# Varying a minibinder against an Arthrobacter TIGR03089 family protein

An arginine projects from a helix of the target, a TIGR03089 family protein from Arthrobacter. Its charged tip can form a salt bridge, while its hydrocarbon stem offers a surface for packing. The starting design, a 63-residue minibinder, uses both.

Target: MAPLKSVAELCESLRSASGAPRLIWYGPGSERVELSGRVLENWVAKTSNMLVEELDAVAGTVVAVGMPPHWKSLVWALASWQVGAVTVLRDETVRNEGTAPGDGAPVDVRLTMDAAPEAPVGRGGGREDELLVLVAPGALDMRWPGTLPSGAVDYAATVRAFGDVYLEDPADSSAELIRAGGKSFTFNDLLDGADQPAEGIWLVPASLPLLTVLPAAVRIWAAGGTVVLVHPEVEVTDRLMEGERVTARLAV

Starting design: HKLGPPPIEEADVIVGNLYFKYIENSGLSYEEGLEKIIEQIKKVAEYFDEGSEEILLKALKKL

Backbone model:
């Protein structure tokens, strides 16, 4: 058994990994983003520092992840967990395009890739209690491409200014990481799956729910593997599989 | 408003993405693909401090 016991240990293992990729993203418009463990962890650290310094995150901060599986949504999940925040995901058993994650619970930070999000009122009932963060999906998006709602934070324009080393004390290793549909998951819960991934290069369809993709990614990285995350619009061809040397596919 | 120069690792990611798009996964000739990459590097460099275009072009030369 790999002895990872916390998100902090996972993040350190990514930072200290060799130069081999840990996350490869295939997106629309011939986008391919290749992140080594070190570069992935640089993004995670910058996002964690932004959470603490700009978004006032503390242990127990609630981050609603209103994004599909994407290399940036994986960064945000790791970064949120690193600072002691809990990520609230959409319940897979009740899929609805208009339904935002975090139904029935206060939300401190809401993440979206949508230009005109409909968000529930946050903790305390005021707009100043819930921060909206717009996450431009393109790797080359240096700013949100549209109009920002009043009071919203532009992730692309902001995150690069933050430090790429996270130096705060580690979050509680038993902290809640994921909340979805009344279910709660800790770090150990993410590793305790019946189909524990082995090492290797895993193709992960981004059409799968984020509640499926995030535990799989954690398991794959804990085993020293690579996640090849593929947007639904991208055709998975033999050339892609062979070119990336894919050894396994995540199945529903 | 401008960011500081990109770290070398981010420059490699940016250029690798452009190289995939315009060289590996396009119908363009190598020369046409490079022209597109250089055009995009100049646009991206507008968001960073002076010297960023040179950093990005150095990353391209590695490929």
């Amino acid at each position: 058994m790999a002895p990872l016991k916390s998100v902090a240990e996972l993040c350190e293992s990514l930072r200290s990994a060799s130069g081999a990729p840990r996350l490869i993203w295939y997106g629309p418009g011939s986008e391919r983003v290749e992140l080594s463990g070190r570069v992935l962890e640089n993004w995670v650290a910058k996002t964690s520092n932004m959470l603490v310094e700009e978004l006032d995150a503390v242990a127990g901060t609630v981050v609603a992840v209103g994004m599909p599986p994407h290399w940036k949504s994986l960064v945000w999940a790791l970064a949120s967990w690193q600072v002691g925040a809990v990520t609230v995901l959409r319940d897979e058993t009740v899929r609805n395009e208009g339904t935002a994650p975090g139904d029935g619970a206060p939300v401190d930070v809401r993440l979206t890739m949508d230009a005109a999000p409909e968000a529930p009122v946050g903790r305390g009932g005021g707009r100043e209690d819930e921060l909206l963060v717009l996450v431009a999906p393109g790797a080359l998006d240096m700013r949100w491409p549209g109009t920002l709602p009043s009071g919203a934070v532009d992730y692309a324009a902001t995150v690069r200014a933050f430090g790429d080393v996270y130096l705060e004390d580690p979050a509680d290793s038993s902290a809640e990481l994921i909340r979805a549909g009344g279910k709660s998951f800790t770090f150990n819960d993410l590793l305790d799956g019946a189909d524990q991934p082995a090492e290797g290069i895993w193709l992960v369809p981004a059409s799968l729910p984020l509640l499926t993709v995030l535990p799989a990614a954690v398991r794959i990285w804990a085993a020293g593997g690579t996640v090849v995350l593929v947007h639904p619009e991208v055709e998975v061809t033999d050339r892609l599989m062979e070119g990336e040397r894919v050894t396994a596919r995540l199945a529903v | 408003h401008k960011l500081g120069p990109p770290p070398i690792e981010e420059a490699d990611v940016i250029v690798g993405n452009l190289y995939f798009k315009y060289i590996e996964n396009s119908g363009l000739s190598y020369e046409e693909g490079l022209e597109k990459i250089i055009e995009q590097i100049k646009k991206v460099a507008e968001y960073f401090d002076e010297g960023s275009e040179e950093i990005l072009l150095k990353a391209l030369k590695k490929l």

That arginine is the target's Arg160. The binder's first helix also lies across target strands and loops, while its second helix reaches target Met142. All structures and effects described here are computational predictions, evaluated at the interface rather than measured. Each variant is made from, and compared with, the best design so far.

## Y47V

Binder Tyr47, in the second helix, packs against target Met142 and Arg143. With valine there, computed binding falls sharply. The variant has no reliable pose, perhaps because the short side chain covers less of this target loop.

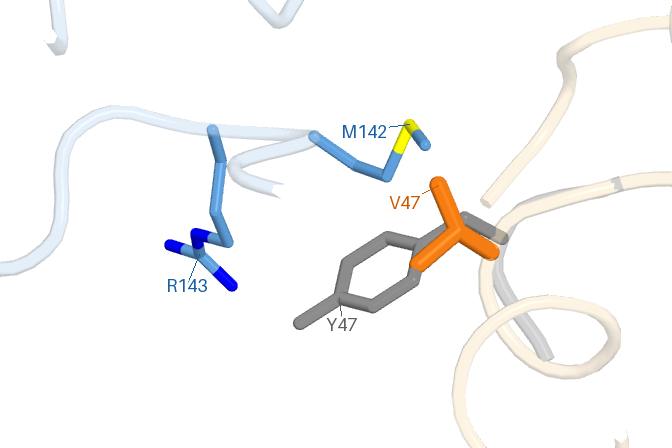
Y47V, laid onto the earlier pose, near target Met142 and Arg143, with the old side chain gray, the new one orange and target residues blue. The close-ups each come from a single predicted structure, whose polar contacts are dashed; the discussion ignores those that don't recur across predictions.

## Y47R

Arginine replaces the same tyrosine. Computed binding again goes far down, and the binder's placement is uncertain. Length alone seems insufficient, and a positive charge may be unwelcome beside target Arg143.

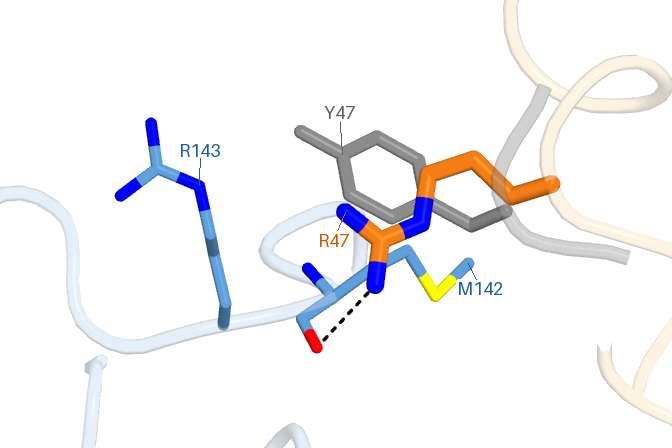
Y47R with target Met142 and Arg143.

## I14V/V44A

Binder Ile14, in the first helix, rests on target Leu140, and binder Val44, in the second, grazes target Met142. Shortening both brings a large drop in computed binding. No dependable pose emerges. Lost hydrophobic packing is a plausible cause, though neither replacement can be singled out.

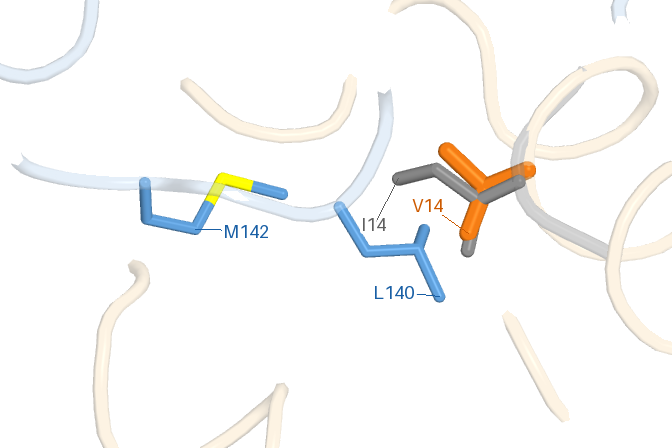
I14V, laid onto the earlier pose, with target Leu140 and Met142.

## I8E

Binder Ile8 sits in the first helix without lasting target contact. Glutamate raises computed binding, and I8E is carried forward. The new residue also stays clear of the target. Binder Glu9 gains packing on target Arg38, while binder Glu24 loses a backbone hydrogen bond to target Arg239. The benefit may be indirect, since negative charge suits the start of a helix.

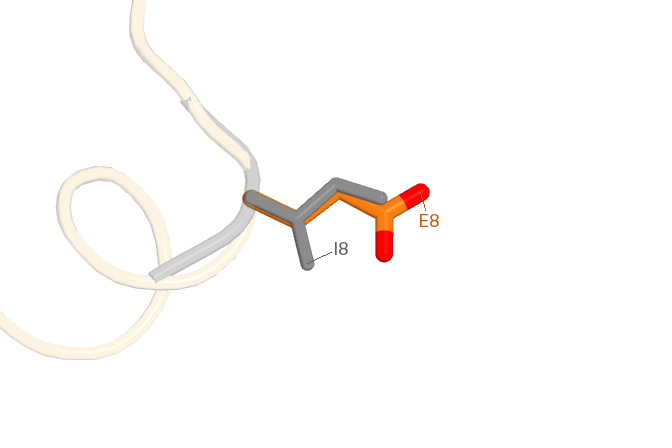
I8E, with no target residue close enough to draw.

## L3F

In the binder's opening loop, Leu3 lies against target Arg160. Computed binding goes up with phenylalanine, and L3F is kept. The ring retains that contact and adds target Met142 and Ala157, although binder Asn25 stops packing on target Ser30. A broader nonpolar side chain probably fills this patch better.

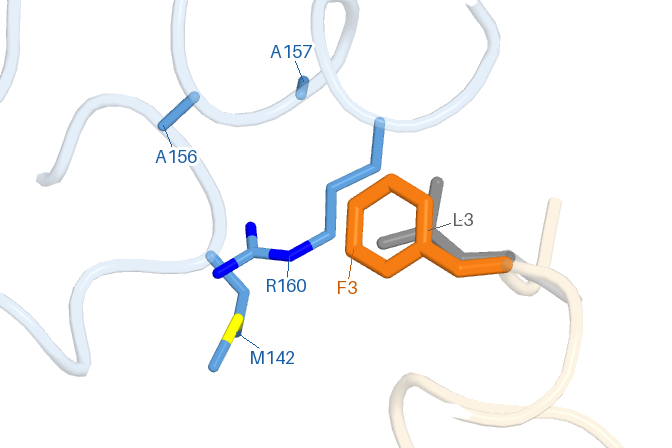
L3F with target Met142, Ala156, Ala157 and Arg160.

## F20R

Binder Phe20, in the first helix, packs on target Tyr26, Ser30 and Arg32. Arginine sends computed binding steeply down. The pose becomes unreliable, possibly because a flat ring gives way to a flexible, positive side chain beside a target arginine.

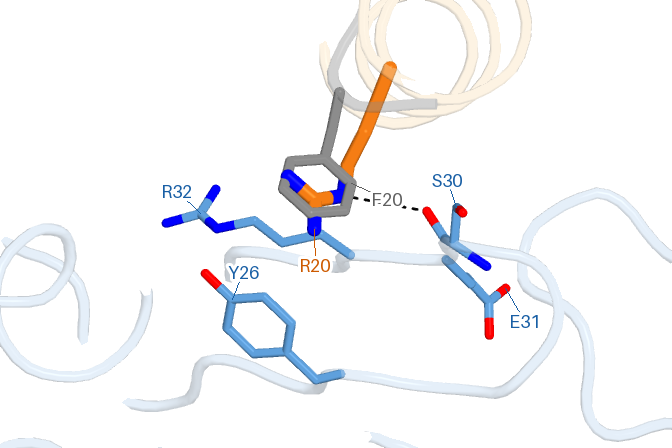
F20R with target Tyr26, Ser30, Glu31 and Arg32.

## F3Y

This replacement adds a hydroxyl to binder Phe3, which touches target Met142, Ala157 and Arg160. Computed binding goes down, so phenylalanine stays. Tyrosine hydrogen-bonds to the backbone of target Ala157 and reaches Ala161, but leaves Met142. The new bond apparently does not repay the lost packing.

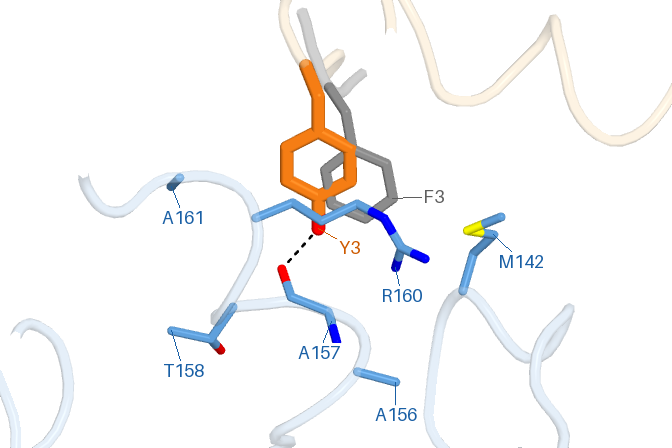
F3Y with target Met142, Ala157, Arg160 and Ala161.

## F48V

Binder Phe48, in the loop after the second helix, contacts both Met142 and Arg160 on the target. Valine lowers computed binding greatly. The variant finds no convincing pose, which suggests that spanning these residues takes a large side chain.

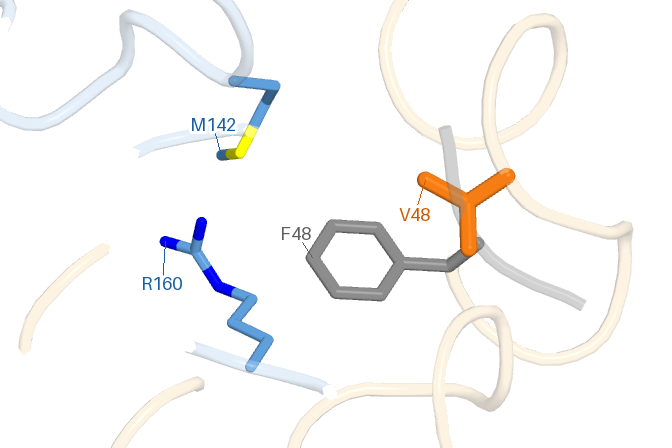
F48V, laid onto the earlier pose, with target Met142 and Arg160.

## N17H

Binder Asn17, in the first helix, packs on target Arg32 and hydrogen-bonds to its backbone. With histidine, computed binding holds about level, and asparagine is retained. Histidine preserves the bond while packing instead on target Glu31, Ala139 and Leu140. Target Leu140 also trades contact with binder Leu18 for Val44. The shared hydrogen bond may explain the similar results.

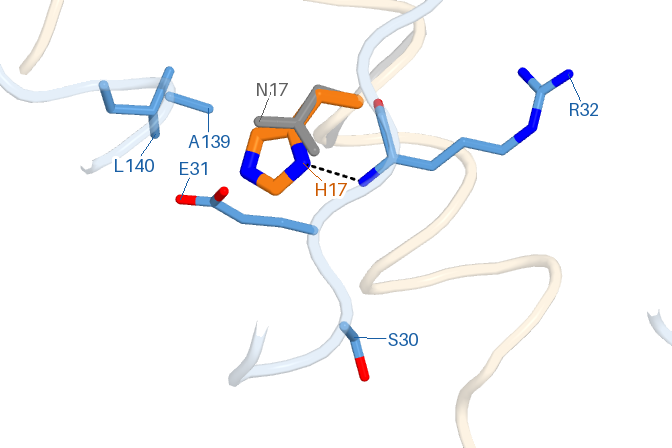
N17H with target Glu31, Arg32, Ala139 and Leu140.

## N17K

Lysine takes the place of the same asparagine. Computed binding plunges, leaving no trustworthy pose. Unlike asparagine or histidine, lysine may be too long and flexible to hold the backbone bond, and it brings positive charge near target Arg32.

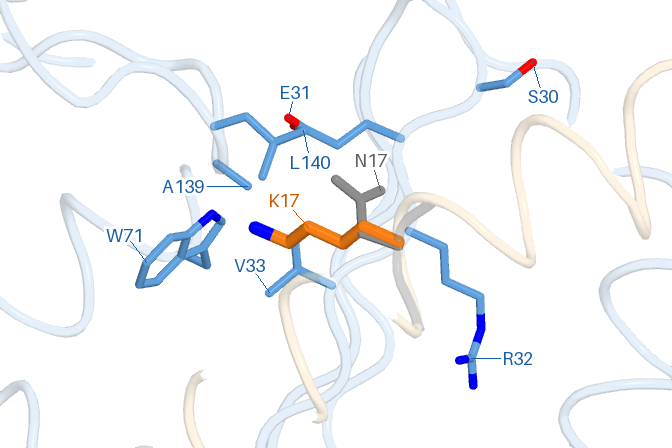
N17K, laid onto the earlier pose, with target residues including Glu31, Arg32 and Leu140.

## E9D/D12E

In the binder's first helix, Glu9 forms a salt bridge with target Arg38 and packs on Val39, while binder Asp12 has no steady contact. Swapping the two acids reduces computed binding. Asp9 keeps target Val39 and hydrogen-bonds to target Asn42, but the salt bridge is gone. Binder Glu12 stays out of contact. Aspartate's shorter reach is a likely cause, though it is not tested alone.

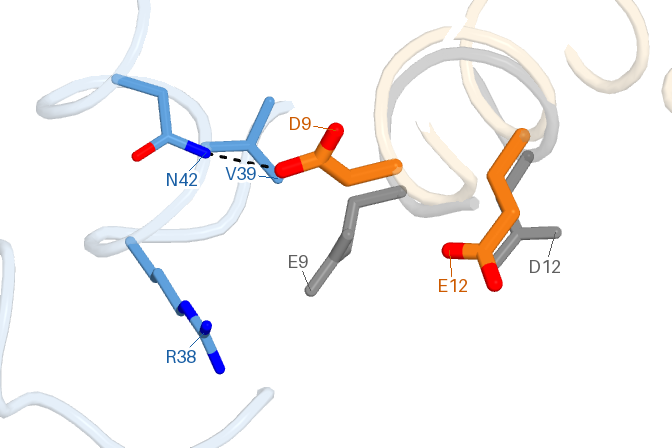
E9D/D12E with target Arg38, Val39 and Asn42.

## P6I/L63Q

Binder Pro6 lies in the opening loop and Leu63 ends the chain, and neither has a lasting target contact. Computed binding goes up, and both replacements are carried forward. The new residues also make no steady contact. Binder Val44 now packs on target Met142, while binder Leu18 loosens from target Leu140. These shifts do not clearly explain the gain or assign it to either replacement.

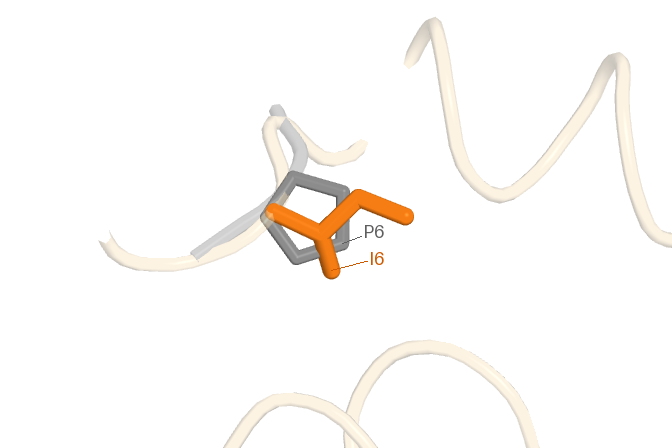
P6I, with no target residue close enough to draw.

## E10Q/L18Y

Binder Glu10 packs on target Arg160 and forms a salt bridge with it, while binder Leu18, further along the first helix, only brushes target Leu140. The pair drives computed binding far down. With no reliable pose, the cause is open: glutamine gives up the negative charge, and tyrosine may crowd the interface.

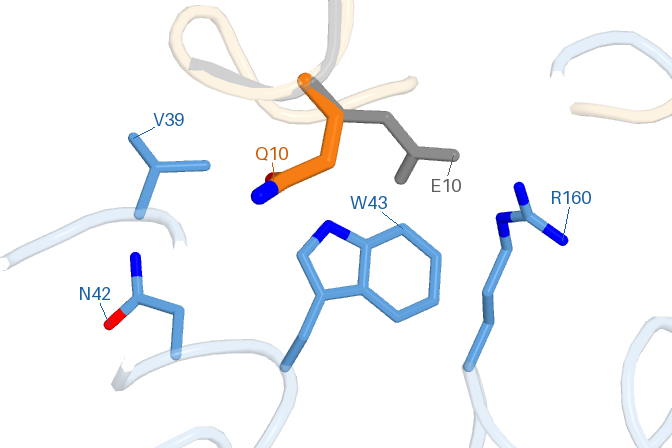
E10Q, laid onto the earlier pose, with target Val39, Asn42, Trp43 and Arg160.

## V13N/F20V

On the binder's first helix, Val13 rests on target Leu35, and Phe20 covers target Tyr26, Ser30 and Arg32. Computed binding drops heavily. Asn13 shifts to target Val33 and hydrogen-bonds to the backbone of Glu34, while Val20 scarcely reaches target Ser30. Binder Asn17 and Lys21 lose packing too. Reduced nonpolar coverage probably contributes, but the two effects cannot be separated.

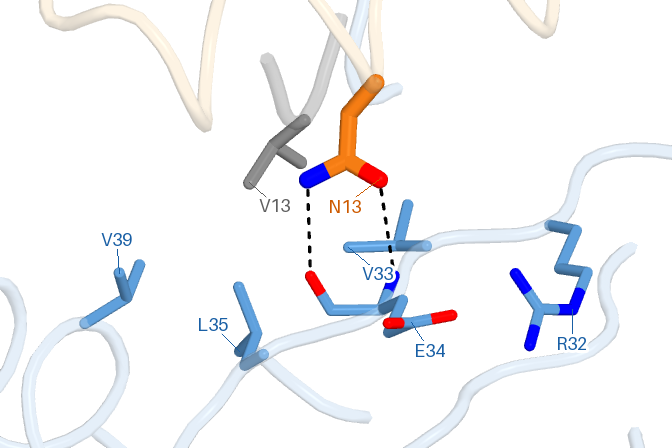
V13N with target Val33, Glu34 and Leu35.

## F3Q/Y47V

Binder Phe3 and Tyr47 both touch target Met142, and Phe3 also reaches target Ala157 and Arg160. Removing both rings takes computed binding down. Gln3 keeps only target Arg160, Val47 still touches Met142, and binder Ile14 leaves target Leu140. Thinner packing may be responsible. The decline is milder than for Y47V in the starting design, so that replacement's cost may depend on the surrounding sequence.

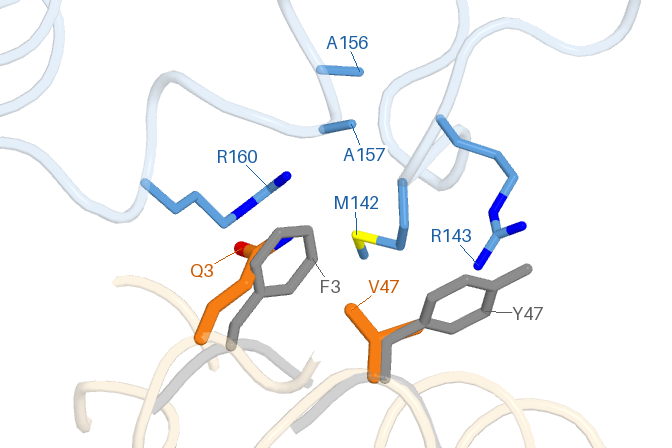
F3Q/Y47V with target Met142, Arg143, Ala157 and Arg160.

## F20Y/E24Q

Binder Phe20 lies on target Tyr26, Ser30 and Arg32. At the end of the same helix, binder Glu24 again has its backbone hydrogen bond to target Arg239. Computed binding is essentially unchanged, and the pair is not adopted. Tyr20 keeps the ring's contacts and adds target Glu31. Gln24 keeps the bond, as is reasonable for one made by the backbone.

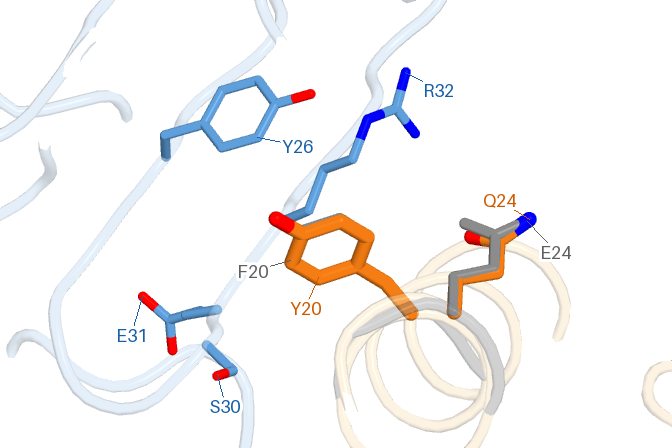
F20Y/E24Q with target Tyr26, Ser30, Glu31 and Arg32.

## L3F/P6I/I8E/L63Q

The best design overall combines these replacements. Its computed binding is far above that of the start, and its interface is predicted with confidence. Of the new residues, only Phe3 steadily touches the target.

Final design: HKFGPIPEEEADVIVGNLYFKYIENSGLSYEEGLEKIIEQIKKVAEYFDEGSEEILLKALKKQ

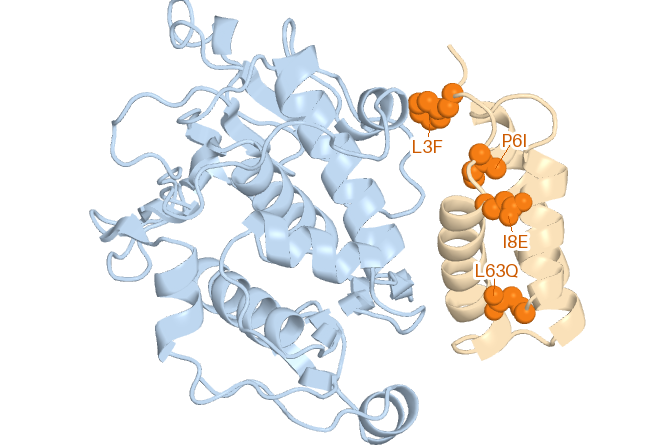
The final complex, with the target pale blue, the binder pale orange and side chains that differ from the start as orange spheres.

## What the target wants from a binder

The predictions favor aromatic rings around the target's Met142 and Arg160: phenylalanine at binder positions 3 and 48, and tyrosine at 47. Binder position 20 also suits a ring, probably either phenylalanine or tyrosine, against target Tyr26, Ser30 and Arg32. Position 17 suits asparagine or histidine, which hydrogen-bond to the backbone of target Arg32.

Paired replacements give less certain support for glutamates at binder positions 9 and 10, facing target Arg38 and Arg160. The same caution applies to nonpolar side chains at 13, 14 and 44, against target Leu35, Leu140 and Met142.

The predictions disfavor shrinking the rings, placing positive charge at binder positions 17, 20 or 47, and trading nonpolar packing for a new hydrogen bond. Positions outside the contact surface also deserve attention, since replacements there can raise computed binding.